# Fitting a nanobody to a YkuD domain

A tryptophan sits in a helix of our target, a YkuD domain-containing protein from Synechococcales. That helix and a nearby strand form most of the site for a nanobody binder. Every structure and binding effect described here is a computational prediction, and none is measured.

Target sequence: MQGKAVQLRARRTDVQRTDGQRQWLLELHEGGTVLARWSAVSGTPSSQNRDRRWSPGNGAPLPQGDYRLGPPEPWGNDIWITLSPLFDTSRSGLGIHHCNPGSGCLCLPDRSSLLALSAWMQEVELKTLSVLN

Starting nanobody: AVQLQASGGGFVQPGGSLRLSCAASGFTFVFNAMGWFRQAPGKEREFVSAITPFEDNTYYADSVKGRFTISRDNSKNTVYLQMNSLRAEDTATYYCAADNGDHYYDPEFIDYWGQGTQVTVSS

Predicted structure:
């Protein structure tokens, strides 16, 4: 493919889910066009207000910044996509996977959404995730 | 070009049944959630039903749960809505919708819309 690279972006919204978790959106962009958009959550209830980079406690939300994406890999009955921070942090073991409620990773509560993301990653070149806030 | 061609609407008596079909082309059908919305005159377009890609999880508005059944056939790029026990309040234009995500119940997030098919339930 000789066009623009496809970008994966995550952002926290002001919307509260019915279970009380803050809703995130995970979006697939090509240029100015949103190709796909999925609901996500991040962070345990007890760690929502922790320093996300340096003092995450028991799983603060995924920190703002850019990450290198690993390939989708089987992980038990789940799929794991490694997130490698491109910024200084004490965080390790971060990924995208199916989970609900949230953990320190970027969690997709709907397993169909994770399968769709994984299928997209086989169709387009995705190198990075940008967490916008 | 993306096309969603809905059909199967018509006039039916209360308690009757209709089956809507929506044939899709111009996008990767198997990646999309597919759904149905409806709009009665003077009302906002409202969610009726959706079916997710891959796992075929189904969702329904409370007003239609137990009476309507959504299904999809990926080999035909087609989504269906079986409507049973129809009531006068089901009268509306029914729109097929495709969503490249999981916001299939929010009309502002729908990526592709069909032109609609009229359903009229009247004695």
């Amino acid at each position: 493919m000789q066009g623009k690279a496809v970008q994966l972006r995550a952002r926290r919204t002001d919307v509260q889910r019915t279970d009380g978790q803050r809703q995130w959106l995970l979006e697939l962009h090509e240029g100015g066009t949103v190709l796909a958009r999925w609901s996500a959550v991040s962070g345990t209830p007890s760690s929502q207000n922790r320093d996300r980079r340096w003092s995450p406690g028991n799983g603060a939300p995924l920190p703002q910044g850019d990450y290198r994406l690993g390939p989708p890999e089987p992980w038990g009955n789940d799929i794991w996509i490694t997130l490698s921070p491109l910024f200084d942090t004490s965080r390790s073991g971060l990924g995208i996977h199916h989970c609900n409620p949230g953990s320190g990773c970027l969690c997709l509560p709907d397993r169909s959404s994770l399968l769709a993301l994984s299928a997209w990653m086989q169709e387009v070149e995705l190198k990075t995730l940008s967490v916008l806030n | 070009a993306v096309q969603l061609q809905a059909s199967g609407g018509g006039f039916v008596q209360p308690g009757g049944s209709l089956r809507l079909s929506c044939a899709a082309s111009g996008f990767t059908f198997v990646f999309n959630a597919m759904g149905w919305f409806r709009q009665a005159p003077g009302k906002e377009r409202e969610f009726v039903s959706a079916i997710t890609p891959f796992e075929d999880n189904t969702y329904y508005a409370d007003s239609v749960k137990g009476r309507f059944t959504i299904s999809r056939d990926n080999s035909k790029n087609t989504v269906y809505l079986q409507m049973n026990s129809l009531r006068a309040e089901d009268t509306a234009t029914y729109y097929c919708a495709a969503d490249n995500g999981d916001h299939y119940y929010d009309p502002e997030f729908i990526d592709y819309w069909g032109q609609g098919t009229q359903v009229t339930v009247s004695s």

Numbering runs sequentially along each chain, without an antibody scheme. The tryptophan is target W120. The binder's CDR1 and CDR2 loops meet its helix, while CDR3 follows the strand from L35 to S39. Each step mutates the template, meaning the best binder so far.

## The helix and the neighbouring strand

Step 1. Is the target predicted to be bound less tightly after T to R at position 28?

Result: No, more tightly. In CDR1, T28 makes no lasting contact, whereas the longer arginine lies against target W120 and forms a salt bridge with E123. Reach and complementary charge probably explain the gain. Elsewhere, binder E55 gains a hydrogen bond to the target's S112 backbone, and binder N100 loses its backbone bond to target R37. R28 joins the template.

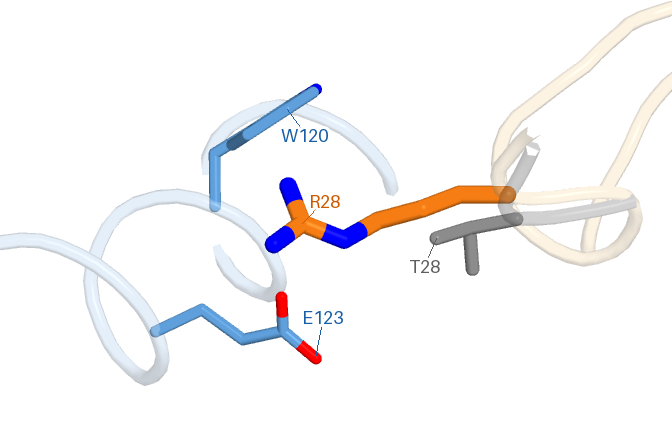
T to R at position 28, with the old side chain gray, the new one orange, and target W120 and E123 blue. Here and below, any dashes link polar atoms that lie close in one sampled model; the text goes by what most predictions agree on, which may be fewer bonds.

Step 2. Keep, cut or indifferent: R to N at position 28, N to S at 100 and D to E at 102?

Result: Cut; predicted binding worsens sharply, and no reliable complex emerges. In the template, R28 pairs with target E123, while N100 and D102 in CDR3 hydrogen-bond to the strand. Disturbing any of them could be responsible.

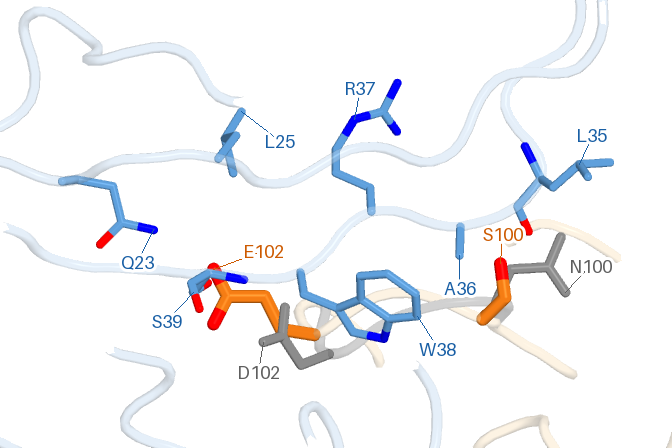
D to E at position 102 and N to S at 100, overlaid on the earlier pose beside target L35 to S39.

Step 3. What is the expected effect of P to Q at position 53?

Result: It is expected to diminish binding greatly. P53 in CDR2 hydrogen-bonds to target S112 through its backbone, and the variant cannot be placed with confidence. Glutamine has the same backbone carbonyl, so the missing ingredient may be the ring that holds the loop in shape.

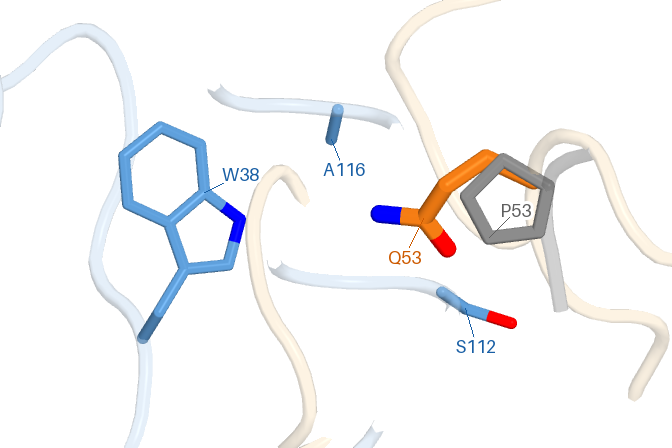
P to Q at position 53, with target W38, S112 and A116.

Step 4. Does the modelled binder hold more tightly or more loosely with R to S at position 28, F to N at 31 and F to Y at 54?

Result: Far more loosely, with no dependable pose. Template F31 rests on target A119, W120 and E123, and F54 covers L115, A116 and A119. Added polarity may suit this largely nonpolar face poorly, but R28's charge disappears too, so no single mutation can be blamed.

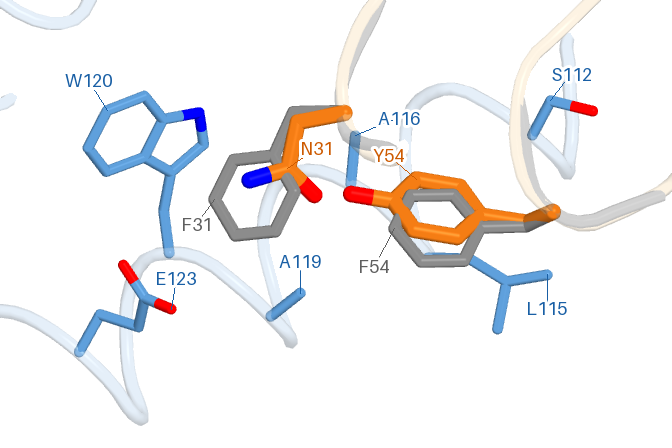
F to Y at position 54 and F to N at 31, overlaid on the earlier pose near target L115, A116, A119 and W120.

## CDR3 along the strand, and positions in CDR1

Step 5. Is G to A at position 101 a predicted downgrade?

Result: Yes, a large one. G101 only grazes target R37 and W38, yet adding a methyl group leaves the binding arrangement uncertain. Between the strand-binding N100 and D102, the loop may need glycine's small size or unusual backbone freedom.

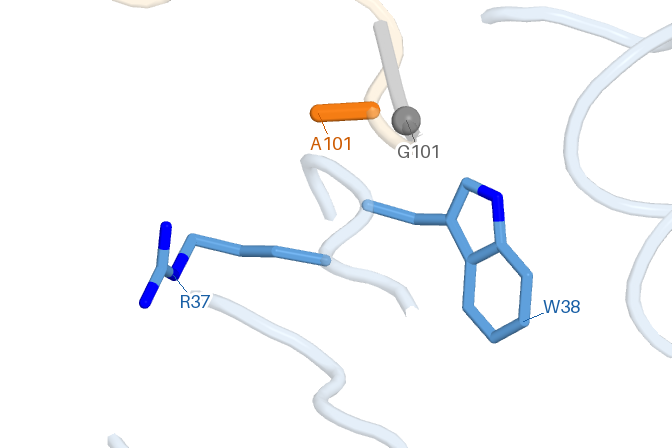
G to A at position 101, with target R37 and W38.

Step 6. Up, down or flat: predicted binding after D to V at position 99, H to F at 103 and Y to R at 105?

Result: Down. H103 leans on target R37, but F103 finds no stable contact here, and positions 99 and 105 have none before or after. Binder P53 and E55 lose hydrogen bonds to target S112, which new bonds from binder Y59, N100 and Y104 apparently fail to offset.

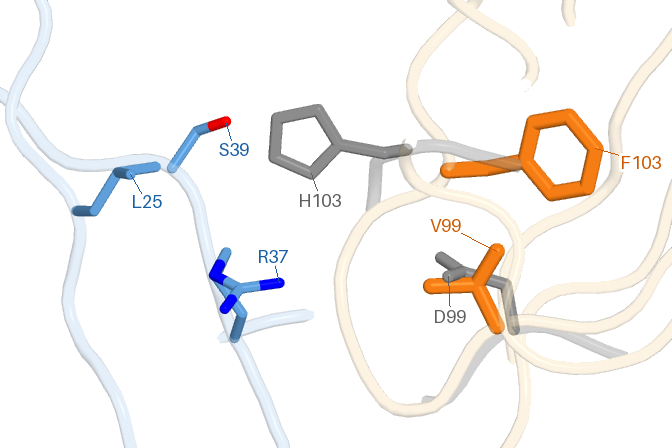
H to F at position 103 and D to V at 99, with target L25, R37 and S39.

Step 7. Should we expect a looser hold on the target after V to S at position 30?

Result: No, a tighter one is predicted. Neither residue at this CDR1 position keeps contact with the target, so direct contacts do not explain the gain. Binder N100 does recover its backbone bond to target R37, perhaps through a shift in the loops. S30 is carried forward.

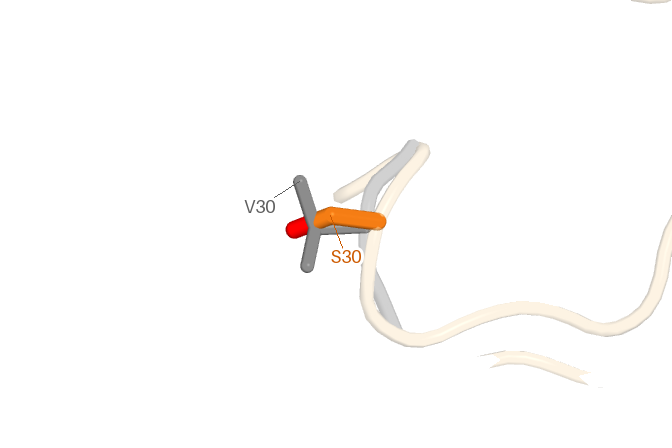
V to S at position 30, with no target residue near enough to draw.

Step 8. What is the call on N to Y at position 32, H to F at 103 and Y to R at 105: keep, cut or indifferent?

Result: Keep; predicted binding improves greatly. H103, which in this template hydrogen-bonds to target S39, gives way to a nonpolar ring nestled against L25, R37, W38 and S39. Binder N100 also gains packing and a hydrogen bond with target W120. Positions 32 and 105 make no persistent contact either way.

The mutations at 103 and 105 also appear in step 6, so their value seems to depend on positions 30, 32 or 99, and none earns sole credit. All three mutations enter the template.

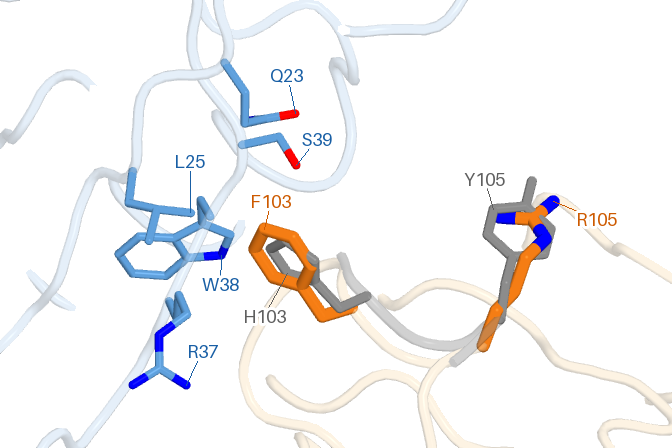
H to F at position 103 and Y to R at 105, with target Q23, L25, R37, W38 and S39.

## Polar contacts on strand and helix

Step 9. How are R to K at position 28, N to T at 100 and D to K at 102 expected to affect binding?

Result: They are expected to diminish it severely, leaving no trustworthy pose. Lysine preserves the charge at 28 but reverses it at 102, where aspartate hydrogen-bonds to target S39 and S113. Threonine also lacks N100's amide, so several explanations remain open.

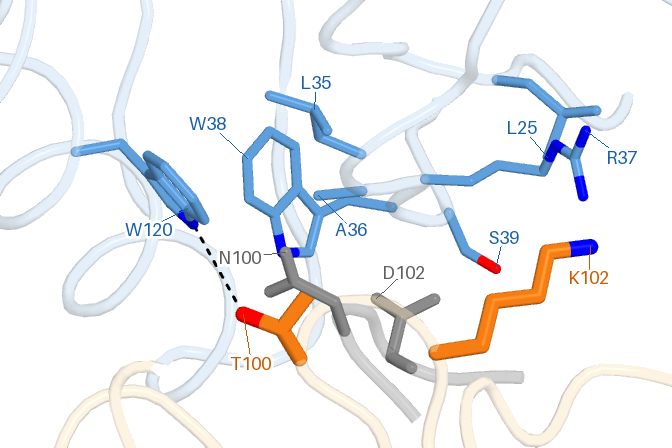
N to T at position 100 and D to K at 102, with target L35 to S39 and W120.

Step 10. Is computed binding tighter or looser with Y to W at position 32, F to M at 54 and E to M at 55?

Result: Much looser than the template's. M54 still touches target L115 and A116 but loses A119. M55 lies against the helix without glutamate's salt bridge to target R111 or its hydrogen bonds to S112, suggesting that packing is a poor substitute. Position 32 still has no firm contact, and binder N100 loses its hydrogen bond to target W120. Any of these changes may contribute.

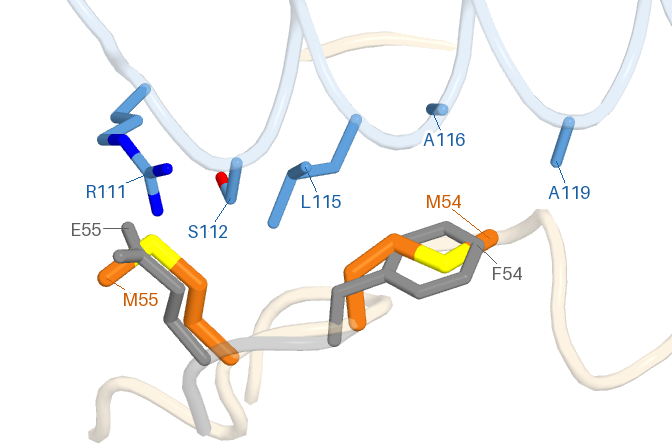
E to M at position 55 and F to M at 54, with target R111, S112, L115, A116 and A119.

Step 11. Should N to W at position 100 count as a downgrade?

Result: Yes, a steep predicted downgrade. N100 fits against target L35, A36 and W120, hydrogen-bonding to both strand and helix. The variant has no convincing pose, plausibly because tryptophan is too bulky and cannot reproduce the amide's bonding.

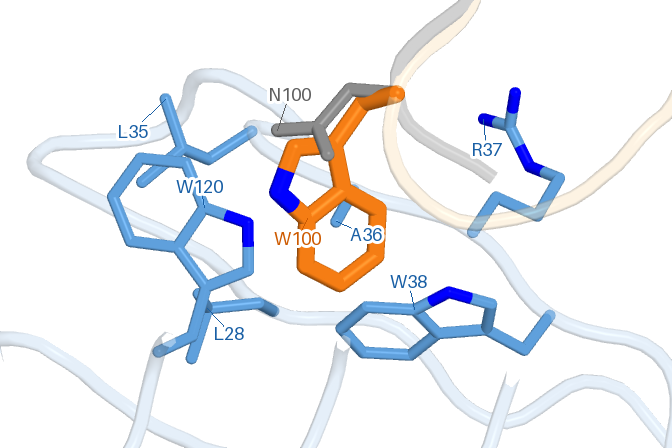
N to W at position 100, overlaid on the earlier pose near target L35, A36, R37 and W120.

Step 12. Does predicted binding go up, go down or stay flat with E to D at position 55, D to R at 102 and Y to K at 104?

Result: Far down, with the complex unresolved. Template E55 and D102 sit near the like-charged target D110, which Y104 only brushes, so adding positive charge might look helpful. Any benefit is presumably outweighed by shortening the acid at 55 or disrupting D102's hydrogen bonds.

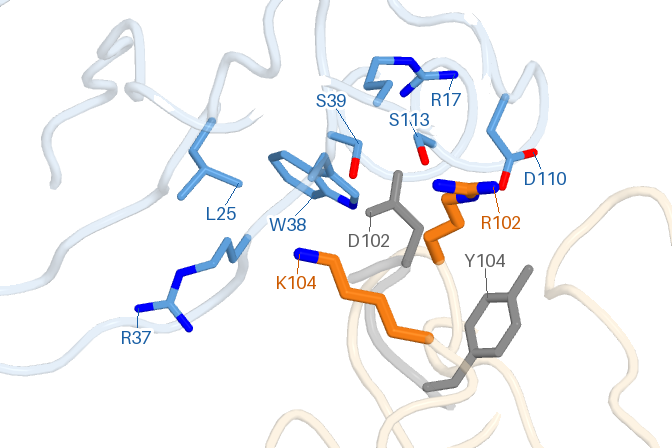
D to R at position 102 and Y to K at 104, with target R37, S39, D110 and S113.

Step 13. Is the target held less tightly after F to Y at position 54, E to T at 55 and N to R at 100?

Result: Yes, far less tightly in the prediction, and no pose is credible. The mutations add a hydroxyl beside the nonpolar helix face, remove the partner of target R111 and replace the amide that reaches W120. This step cannot separate their effects.

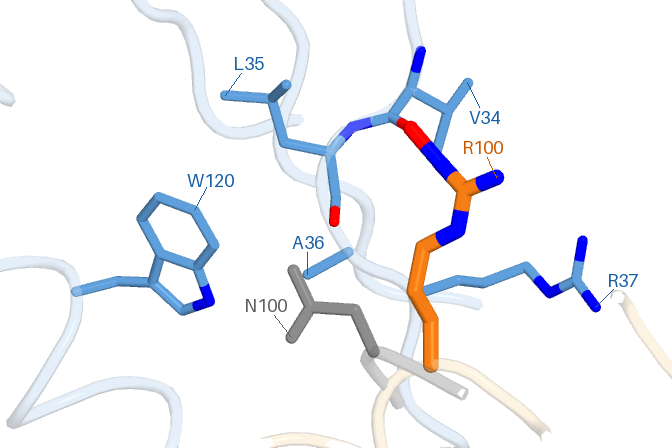
N to R at position 100, with target V34 to R37 and W120.

Step 14. Keep, cut or indifferent: F to L at position 31, G to Q at 101 and D to E at 102?

Result: Cut; modelled binding worsens greatly, and the binder has no clear placement. The ring resting on target A119 and W120 is gone, and the acid beside S39 is longer. Losing glycine may be enough by itself, as step 5 suggests.

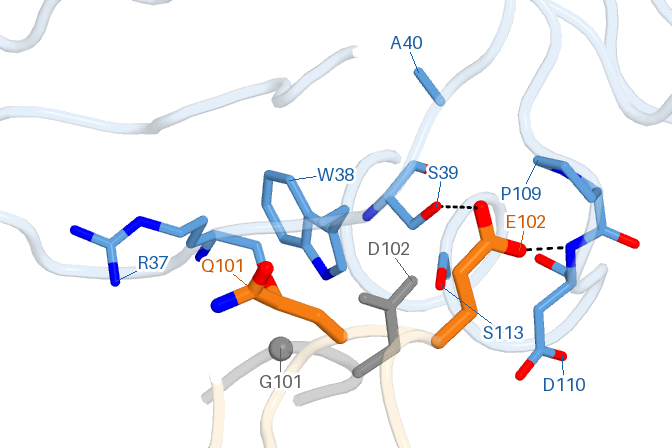
D to E at position 102 and G to Q at 101, with target R37, W38, S39 and S113.

Step 15. What effect should we expect from N to R at position 100 alone?

Result: It is expected to diminish binding. Arginine still contacts target L35 and A36, and now reaches V34 and bonds to its backbone. However, asparagine's hydrogen bonds to L35, R37 and W120 vanish, as does binder T52's bond to target S112. Arginine seems too long to link strand and helix. The loss is milder than in step 13, implying that the CDR2 mutations there add harm.

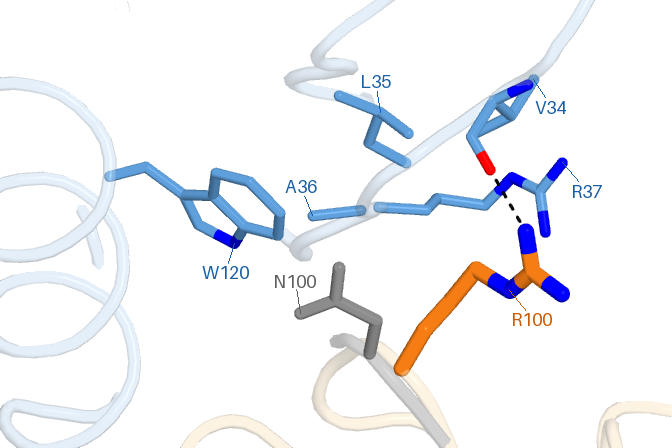
N to R at position 100, beside target V34, L35, A36, R37 and W120.

## What this target wants

The best design is the template from step 8, with a confidently modelled interface and far better predicted binding than the start. It carries R28, S30, Y32, F103 and R105.

Final sequence: AVQLQASGGGFVQPGGSLRLSCAASGFRFSFYAMGWFRQAPGKEREFVSAITPFEDNTYYADSVKGRFTISRDNSKNTVYLQMNSLRAEDTATYYCAADNGDFYRDPEFIDYWGQGTQVTVSS

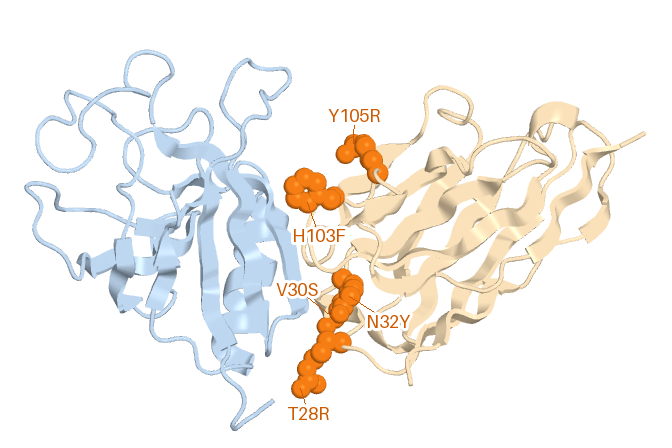
The final complex, with the target pale blue, the binder pale orange and side chains that differ from the start as orange spheres.

Along the helix, the predictions favor nonpolar rings flanked by complementary charges. Binder F31 and F54 cover target L115, A116, A119 and W120, while R28 pairs with target E123 and E55 with target R111. Binder T52, P53 and E55 hydrogen-bond to target S112.

Along the strand, they favor a compact amide at binder position 100, glycine at 101 and a short acid at 102, with F109 against target R37. F103 packs well in the company of S30, Y32 and R105, although those residues make no lasting contact themselves.

The clearest things to avoid are replacing P53 or G101 and putting a large side chain at 100, since each lowers predicted binding alone. Variants that alter F31, F54, E55 or D102 also fare badly, though that evidence comes only from combined mutations.